# A nanobody against the ferritin-like protein YciE: side chains at a helical site

## The target and its site

The target was the ferritin-like metal-binding protein YciE from Balneolaceae, possibly one domain of a longer protein. The binder was a nanobody, a single antibody domain that contacts its target mainly through three loops, CDR1, CDR2 and CDR3. Structures and binding effects alike were computed, and none of them was measured in a laboratory.

Target sequence: MEKEKLQDYTTDLYALLKHTQKAVKTQKSSSKVDHTKAVDLLHDIDVALTEQLNEFDGMEDLLNDGTASTIKEKLATVSGSLAGLMDTQREDPVSKMLRDDYTALSMIASGYTMLHTAALGAGEDHLAEFTKSSLTTIAALITETSRVMPHVVASELDVEQIAEAAETNTQECWNPETMMAEA

Starting nanobody: QVQLVESGGGSVQAGGSLRLSCAASGQTSIIFGMGWFRQAPGKEREGVAALKTLSGKTYYADSVKGRFTVSLDNAKNTVYLQMNSLKPEDTALYYCAAGFQLGIDYLDPNEYDYWGQGTQVTVSA

Backbone model:
């Protein structure tokens, strides 16, 4: 049972990573993505997801349990379940793309949390370490997305002068007193 | 916790070369940026060269572009600063720093979370 859950959680997460990477590559090709911070963010996401997918590809016993059709079925299911999410339109503003990125990364973070929990329960130390390290990266990307969003919005609204203040103010909501309490 | 240990400082004549090393240990999986900073007497600490560990992208202060190269050996968790064509103006205490965030100004010392003790570089005319 525990190995079957590890395989289920791995394949669900793998499919979500694949879907998100494909969507981010489409976002990167959009001519609307010209803000330096947005270009850097999309590149960071793409690099991270590519590396994580490559690591999973090396875990044949979790992905390829002798049924190649299992991965194909999971990929189709995730794609169908995510219909509309990250469906980039020609006219979509970059802010909508980033909102969609935040949502997808948050789902991936939950997926890593689930798989990490199952790995600890199964005594799979290698998988537990990989999922924790990967979750650390996903958390940093979520934070990066939230830091970039005010700058993209300020640019879209032609109020770039308030972008830094908006970033500072919104970032404080995540850590309202922890970093400032002892200063 | 992350610990950073610099080495490779010393004295050289103008036009010479030095290579600085910074070995990182501890919780290195949380490091997303590594940078070299310098502080001359009576001046503010300034960014020299940095890299993003995720992608390997590098950043250089204008004053060192073409002369300094930052690089990372992931296997050793060690960042290097190759300093060529050294000038007296490069004389400073050089610091290694590690940052836990993506999407920062990688040459801004205020964006970094852990610091080494520094290594002295002295360039005589």
């Amino acid at each position: 049972m525990e190995k079957e859950k590890l395989q289920d959680y791995t394949t669900d997460l793998y499919a979500l990573l694949k879907h998100t990477q494909k969507a981010v590559k489409t976002q990167k090709s959009s001519s609307k993505v010209d803000h330096t911070k947005a270009v850097d963010l999309l590149h960071d996401i793409d690099v991270a997801l590519t590396e994580q997918l490559n690591e999973f590809d090396g875990m044949e016993d979790l992905l390829n349990d002798g049924t190649a059709s299992t991965i194909k079925e999971k990929l189709a299911t995730v794609s169908g379940s995510l219909a509309g999410l990250m469906d980039t339109q020609r006219e979509d503003p970059v802010s909508k793309m980033l909102r969609d990125d935040y949502t997808a990364l948050s789902m991936i973070a939950s997926g890593y949390t689930m798989l990490h929990t199952a790995a600890l329960g199964a005594g799979e130390d290698h998988l537990a370490e990989f999922t924790k390290s990967s979750l650390t990266t996903i958390a940093a990307l979520i934070t990066e997305t939230s830091r970039v969003m005010p700058h993209v919005v300020a640019s879209e609204l032609d109020v770039e002068q308030i972008a830094e203040a908006a970033e500072t103010n919104t970032q404080e909501c995540w850590n309202p007193e922890t970093m400032m309490a002892e200063a | 916790q992350v610990q950073l240990v610099e080495s490779g400082g010393g004295s050289v004549q103008a036009g010479g070369s030095l290579r600085l090393s910074c070995a990182a240990s501890g919780q290195t999986s949380i490091i997303f940026g590594m940078g070299w900073f310098r502080q001359a007497p009576g001046k503010e600490r300034e960014g020299v060269a940095a890299l993003k560990t995720l992608s390997g992208k590098t950043y250089y202060a204008d004053s060192v572009k073409g002369r300094f190269t930052v690089s990372l050996d992931n296997a050793k968790n060690t960042v290097y600063l190759q300093m060529n064509s050294l000038k007296p103006e490069d004389t400073a205490l050089y610091y290694c720093a590690a940052g836990f965030q993506l999407g920062i100004d990688y040459l801004d010392p205020n964006e970094y979370d852990y610091w080494g003790q520094g290594t002295q570089v002295t360039v005589s005319a």

Residues are numbered sequentially along each chain shown, not by an antibody numbering scheme.

The site lies on helices of the target. One stretch supplies K37, D40, H43, D44, V47, A48 and E51; another supplies T136, T137, A140, L141, E144 and R147; E167 lies near them. The surface is therefore mixed, with small nonpolar patches bordered by acidic and basic side chains.

In the starting model, F32 of CDR1 packed against target T136, T137 and A140. In CDR2, K52 formed a salt bridge with D44, K57 formed one with D40, and L54 lay against D44, V47 and A48. In CDR3, L102 covered A140, L141 and E144, while Q101 hydrogen-bonded to R147 and E111 formed a salt bridge with it. This nanobody was the first lead. Each mutant was built on the current lead and replaced it only if it ranked higher.

## CDR2 and CDR3 across D44, V47 and R147

The first mutant combined S55T in CDR2 with Q101R in CDR3. S55 had made only slight contact with target H43 and V47, whereas Q101 had hydrogen-bonded to R147. The pair was predicted to bind better than the starting design, and both mutations were carried forward. T55 now packed against H43, D44 and V47, probably because threonine adds a methyl group that serine lacks. R101 sat near R147, a like-charge pairing that does not explain a gain. The two mutations were not separated, so neither can be credited alone.

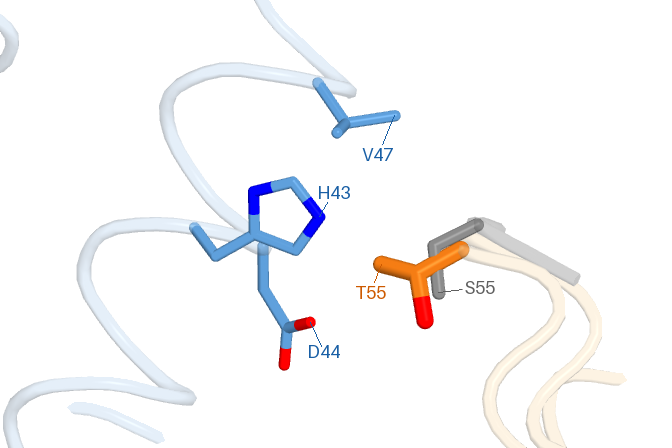
Close-up of S55T, with the old side chain in gray, the new one in orange and target residues H43, D44 and V47 in blue. These views use one predicted model apiece and draw its polar contacts as dashes; the text follows the consensus of the predictions, so the two can differ.

The next mutation, L54G, acted on the CDR2 leucine that packed against target D44, V47 and A48. Predicted affinity was far lower, and L54 stayed in the lead. The model gave no reliable placement for the mutant, so its contacts are unknown. A likely reason is that glycine has no side chain with which to cover the nonpolar surface of V47 and A48.

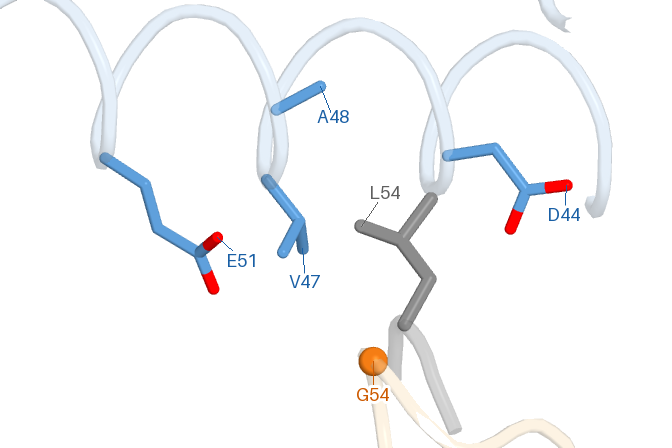
Close-up of L54G laid onto the earlier design's pose, with target residues D44, V47, A48 and E51.

S29N+L102F changed CDR1 and CDR3 together. S29 had grazed target T136, while L102 had packed against A140, L141 and E144 and hydrogen-bonded to R147 through its backbone. This mutant scored far below the current lead in the predictions and was dropped. Its binding pose could not be modelled with confidence. Phenylalanine is nonpolar like leucine but bulkier and flat, so it may have suited the space less well, although this mutant alone could not separate that effect from S29N.

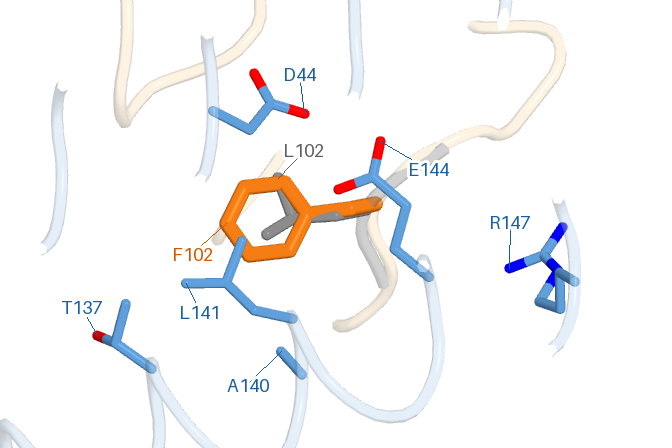
Close-up of L102F with target residues D44, T137, A140, L141, E144 and R147.

S29Q+K52L paired another change at the CDR1 serine, still only grazing T136, with the loss of the CDR2 lysine that formed a salt bridge with target D44. The mutant was predicted to bind far worse, and the lead was unchanged. No dependable pose came with it. Leucine cannot pair with the negative charge of D44, which may have contributed, but the two mutations were tested only together.

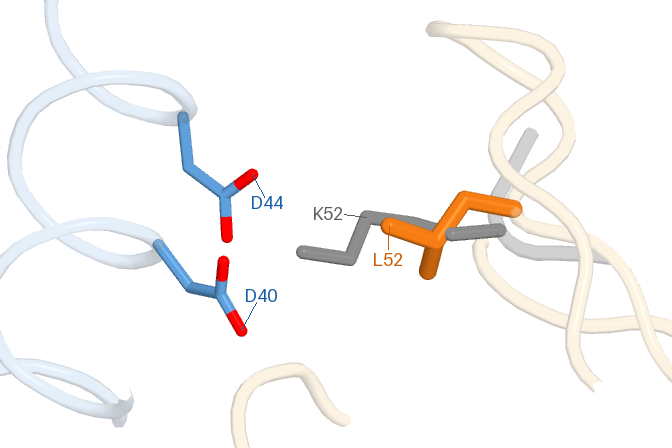
Close-up of K52L laid onto the earlier design's pose, with target residues D40 and D44.

## CDR1 beside S133 and T136

I30S replaced a CDR1 isoleucine that packed against target S133 and T136. The mutant ranked higher than the current lead in predicted binding, and S30 was carried forward. The new serine made only light contact with T136, while the neighboring F32 gained packing on that same threonine. A small polar side chain may simply suit this hydroxyl-bearing patch better than a greasy one, and it appears to leave T136 to F32.

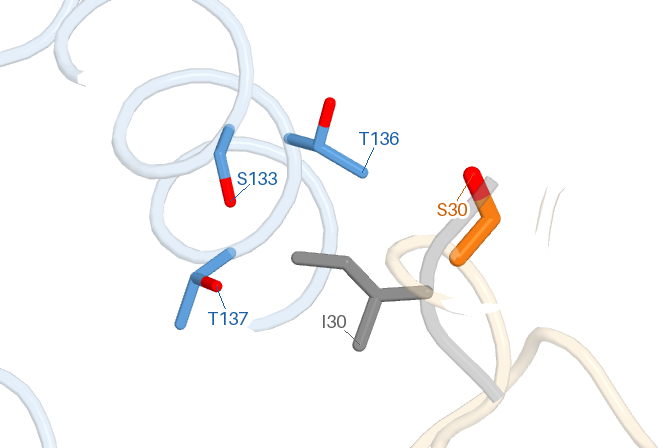
Close-up of I30S with target residues S133, T136 and T137.

In S29R+L54N, the CDR1 serine had brushed target S133 and T136, and the CDR2 leucine had packed against D44, V47 and A48. Predicted affinity fell far below that of the lead, which was kept. The modelled position of the mutant was too uncertain to read contacts from. Asparagine is polar and a poor match for V47 and A48, a plausible cause, but the contribution of S29R was not isolated.

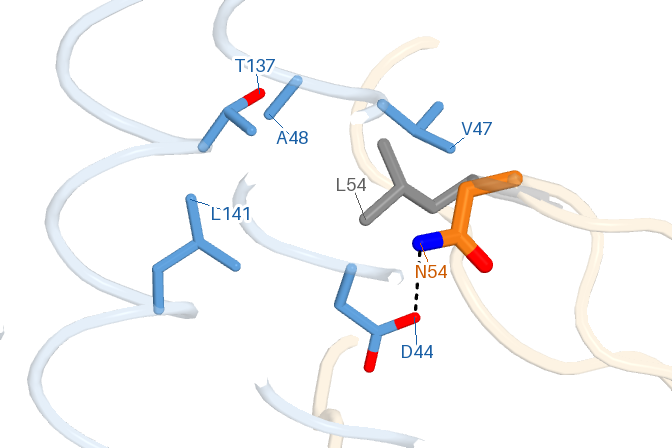
Close-up of L54N with target residues D44, V47, A48, T137 and L141.

L54Y+L102K altered two leucines at once: the one in CDR2 against D44, V47 and A48, and the one in CDR3 against A140, L141 and E144, whose backbone also hydrogen-bonded to R147. The double mutant was predicted to be a far weaker binder and was not adopted. Its contacts could not be assigned. Lysine brings a positive charge to a contact that includes nonpolar A140 and L141, which may have hurt, yet the result does not divide the loss between the two positions.

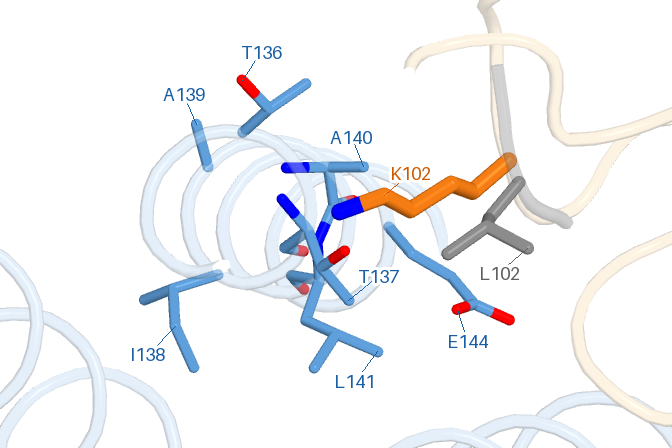
Close-up of L102K laid onto the earlier design's pose, with target residues T136, T137, I138, A139, A140, L141 and E144.

S29N then appeared as a single mutation. S29 had only skimmed target S133 and T136. The mutant scored level with the current lead in predicted binding, so S29 was retained. N29 made the same light contacts, which fits the exchange of one small polar residue for another. It also suggests that S29N was not the main cause of the large loss seen with L102F, although residue 30 had changed in between.

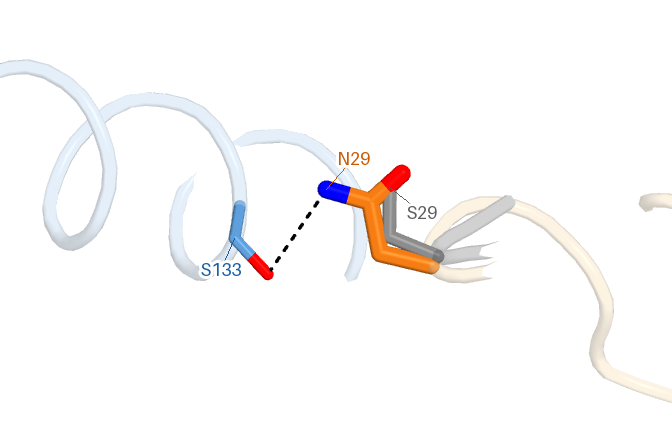
Close-up of S29N with target residue S133.

## The CDR2 ridge and neighboring positions

G33T+T55S combined a CDR1 position that had no steady contact with the target and the CDR2 threonine packed against H43, D44 and V47. Predicted binding was about the same, and the lead stood. S55 touched its three neighbors only lightly, and T33 still had no steady contact. Elsewhere, L54 exchanged V47 for T137, and L102 lost A140 and L141. These losses did not produce a lower ranking, and the contacts do not show why. The result also leaves the value of T55 over serine uncertain.

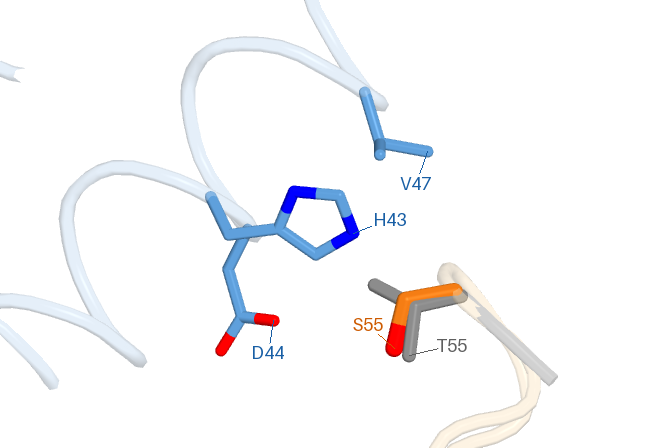
Close-up of T55S with target residues H43, D44 and V47.

F32A+L54N cut back two nonpolar contacts, F32 with target T136, T137 and A140, and L54 with D44, V47 and A48. The mutant ranked far lower in predicted affinity and was set aside. It had no trustworthy pose. Alanine offers much less surface than phenylalanine, and asparagine is polar, so either mutation could have weakened the packing; their shares remain unknown.

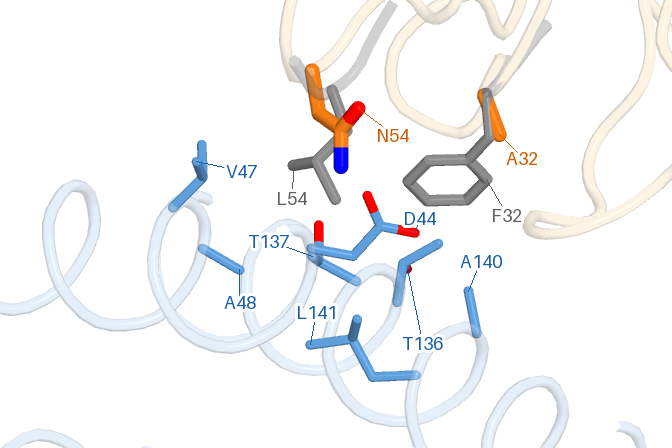
Close-up of F32A and L54N laid onto the earlier design's pose, with target residues D44, V47, A48, T136, T137, A140 and L141.

G103D placed an acidic side chain in CDR3 where glycine had lightly touched target E144 and R147. The mutant was predicted to bind worse, and G103 remained. D103 did form a salt bridge with K37 and packed against E144, but it also came near the like charge of E167. Meanwhile, K52 lost its packing on D44, and T55 lost its packing on D44 and V47. Repulsion from the acidic neighbors, together with the weakened CDR2 contacts, may have outweighed the new salt bridge.

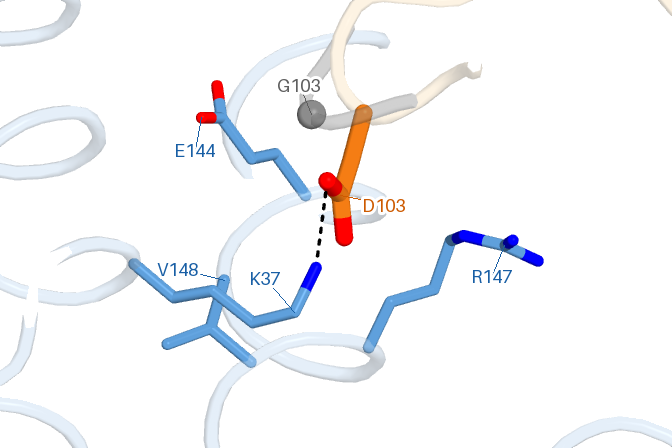
Close-up of G103D with target residues K37, E144, R147 and V148.

F32L+L102R changed the CDR1 aromatic residue on T136, T137 and A140 and the CDR3 leucine on A140, L141 and E144, which also held R147 through a backbone hydrogen bond. The pair scored far below the lead in predicted binding and was not carried forward. The model did not settle on a clear arrangement. Arginine adds positive charge close to R147, a possible source of repulsion, but F32L could have contributed as well.

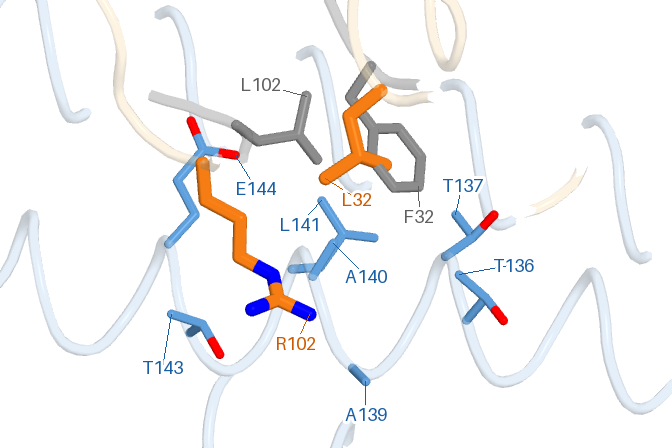
Close-up of F32L and L102R with target residues T136, T137, A139, A140, L141, T143 and E144.

L102K tested the CDR3 position alone, with the same leucine contacts at stake: A140, L141 and E144, plus the backbone hydrogen bond to R147. Predicted affinity was far lower, and L102 was kept. The mutant's own contacts could not be read reliably. This single mutation shows that lysine at 102 is enough for a large predicted loss, plausibly because a charged group replaces a nonpolar one beside A140 and L141, with R147 nearby.

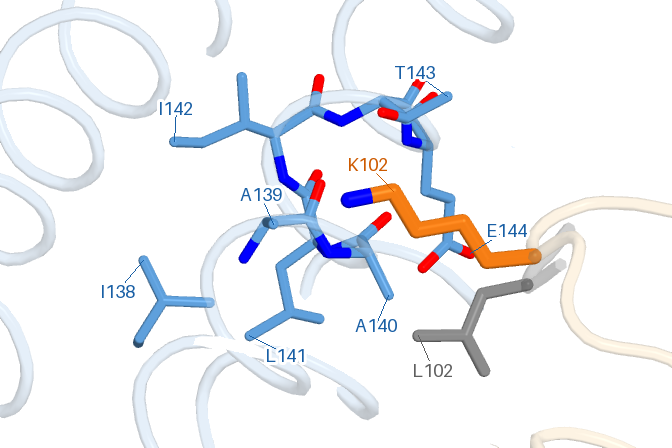
Close-up of L102K laid onto the earlier design's pose, with target residues I138, A139, A140, L141, I142, T143 and E144.

L54I kept a branched, nonpolar side chain at the CDR2 position that packed against D44, V47 and A48. No real change in binding was predicted, so the current lead kept its leucine. I54 still packed against D44 but lost V47 and A48. The similar nonpolar character of the two residues may explain the tolerance, in contrast to the large loss with glycine.

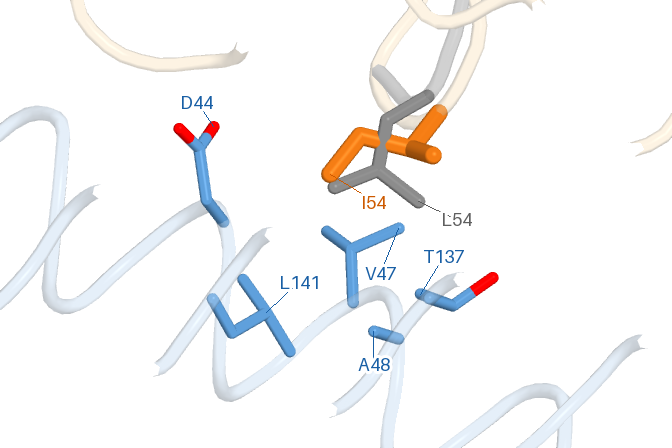
Close-up of L54I with target residues D44, V47, A48, T137 and L141.

## Loop positions behind the contacts

G33V+F100P altered one residue in CDR1 and one in CDR3, neither of which had steady contact with the target. The mutant was predicted to bind better, and both mutations entered the lead. V33 still made no steady contact, and P100 only grazed A140. R101 gained packing on R147, while L102 lost A140 and L141. These mixed changes do not account for the gain. Proline restricts a backbone, so a steadier CDR3 is possible, but the two mutations were not separated.

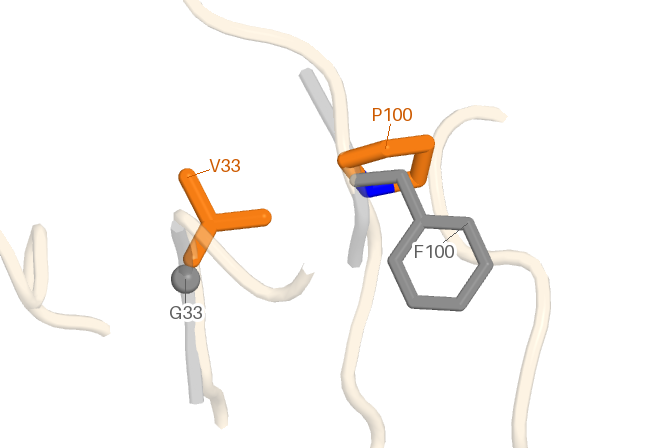
Close-up of G33V and F100P, with no target residue close enough to be drawn.

S30E+L54P acted on the CDR1 serine that grazed T136 and the CDR2 leucine on D44, V47 and A48. The mutant ranked far lower in the predictions, leaving the lead as it was. Its placement on the target was unclear. Proline is nonpolar but smaller than leucine and more rigid, which may have spoiled the fit at 54; the effect of E30 was not isolated.

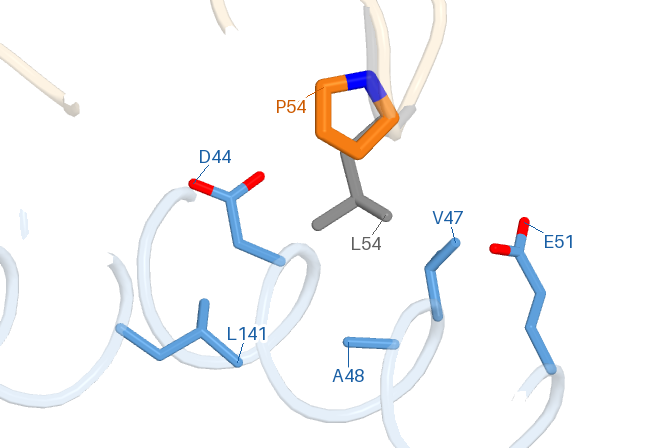
Close-up of L54P laid onto the earlier design's pose, with target residues D44, V47, A48, E51 and L141.

F32W+Y59N exchanged the CDR1 phenylalanine on T136, T137 and A140 for a larger aromatic residue, and replaced a CDR2 tyrosine that brushed D40. It was predicted to bind far worse and was rejected. W32 kept all three contacts, but N59 lost its touch on D40. K52 no longer packed against D44, nor R101 against R147. I104 gained packing on R147 and E111 a salt bridge with it, while D105 came near the like charge of E164. The larger tryptophan may have shifted the surrounding contacts, though Y59N could equally be involved.

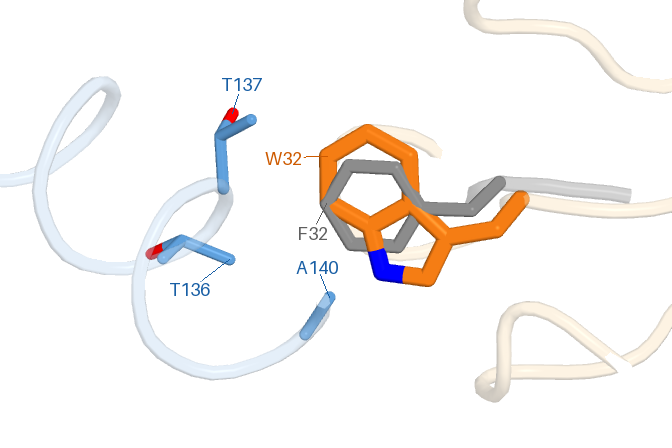
Close-up of F32W with target residues T136, T137 and A140.

K52R+G103W changed the CDR2 lysine paired with D44 and the CDR3 glycine that lay lightly against K37, E144, R147 and E167. Predicted affinity was far lower, and neither mutation was retained. No reliable contacts could be assigned. Arginine preserves the positive charge, so loss of charge cannot be the explanation; the bulk of tryptophan in place of glycine is one possibility, but the pair was not split.

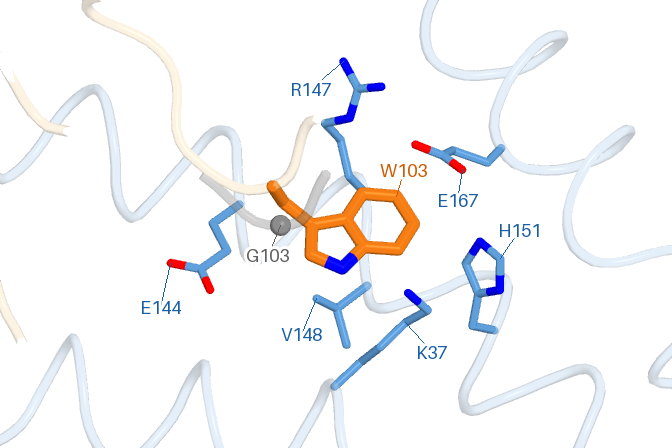
Close-up of G103W with target residues K37, E144, R147, V148, H151 and E167.

## The final interface

The best design was the lead carrying S55T, Q101R, I30S, G33V and F100P. It was predicted to bind far better than the starting nanobody, with moderate confidence in its modelled interface.

Final nanobody: QVQLVESGGGSVQAGGSLRLSCAASGQTSSIFVMGWFRQAPGKEREGVAALKTLTGKTYYADSVKGRFTVSLDNAKNTVYLQMNSLKPEDTALYYCAAGPRLGIDYLDPNEYDYWGQGTQVTVSA

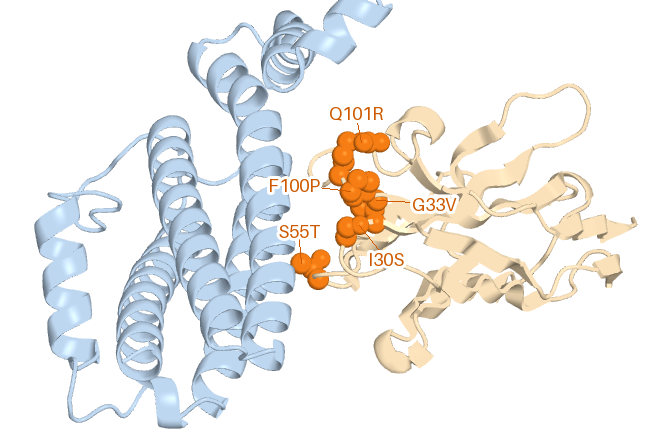
The whole final complex, with the target in pale blue, the binder in pale orange and the side chains that differ from the start as orange spheres.

## What this target wants from a binder

The predictions favor a nonpolar CDR2 residue at 54, facing D44, V47 and A48. Leucine and isoleucine ranked alike, while glycine alone caused a large loss; asparagine, tyrosine and proline also did badly, but always with a second mutation. Position 102 in CDR3 favors leucine beside E144, with its backbone bonded to R147. Lysine alone was strongly unfavorable there, and phenylalanine and arginine fared no better in combinations.

F32 is best kept on T136, T137 and A140, although its replacements were never tested alone. The same caution applies to K52, whose positive charge suits D44. K57, which was never varied, kept its salt bridge with D40. Near S133 and T136, a small polar residue at 30 was preferred to isoleucine, and position 29 tolerated serine or asparagine.

At 103, glycine is the safer choice: aspartate lowered the ranking despite gaining a salt bridge with K37. T55 accompanied an improvement, but its advantage over serine is unproven. R101, V33 and P100 also arrived in pairs, so their separate values remain open. Overall, the predictions favor aliphatic cover over the nonpolar patches, positive charge facing D40 and D44, and caution with added charge or bulk where CDR3 meets E144, R147 and E167.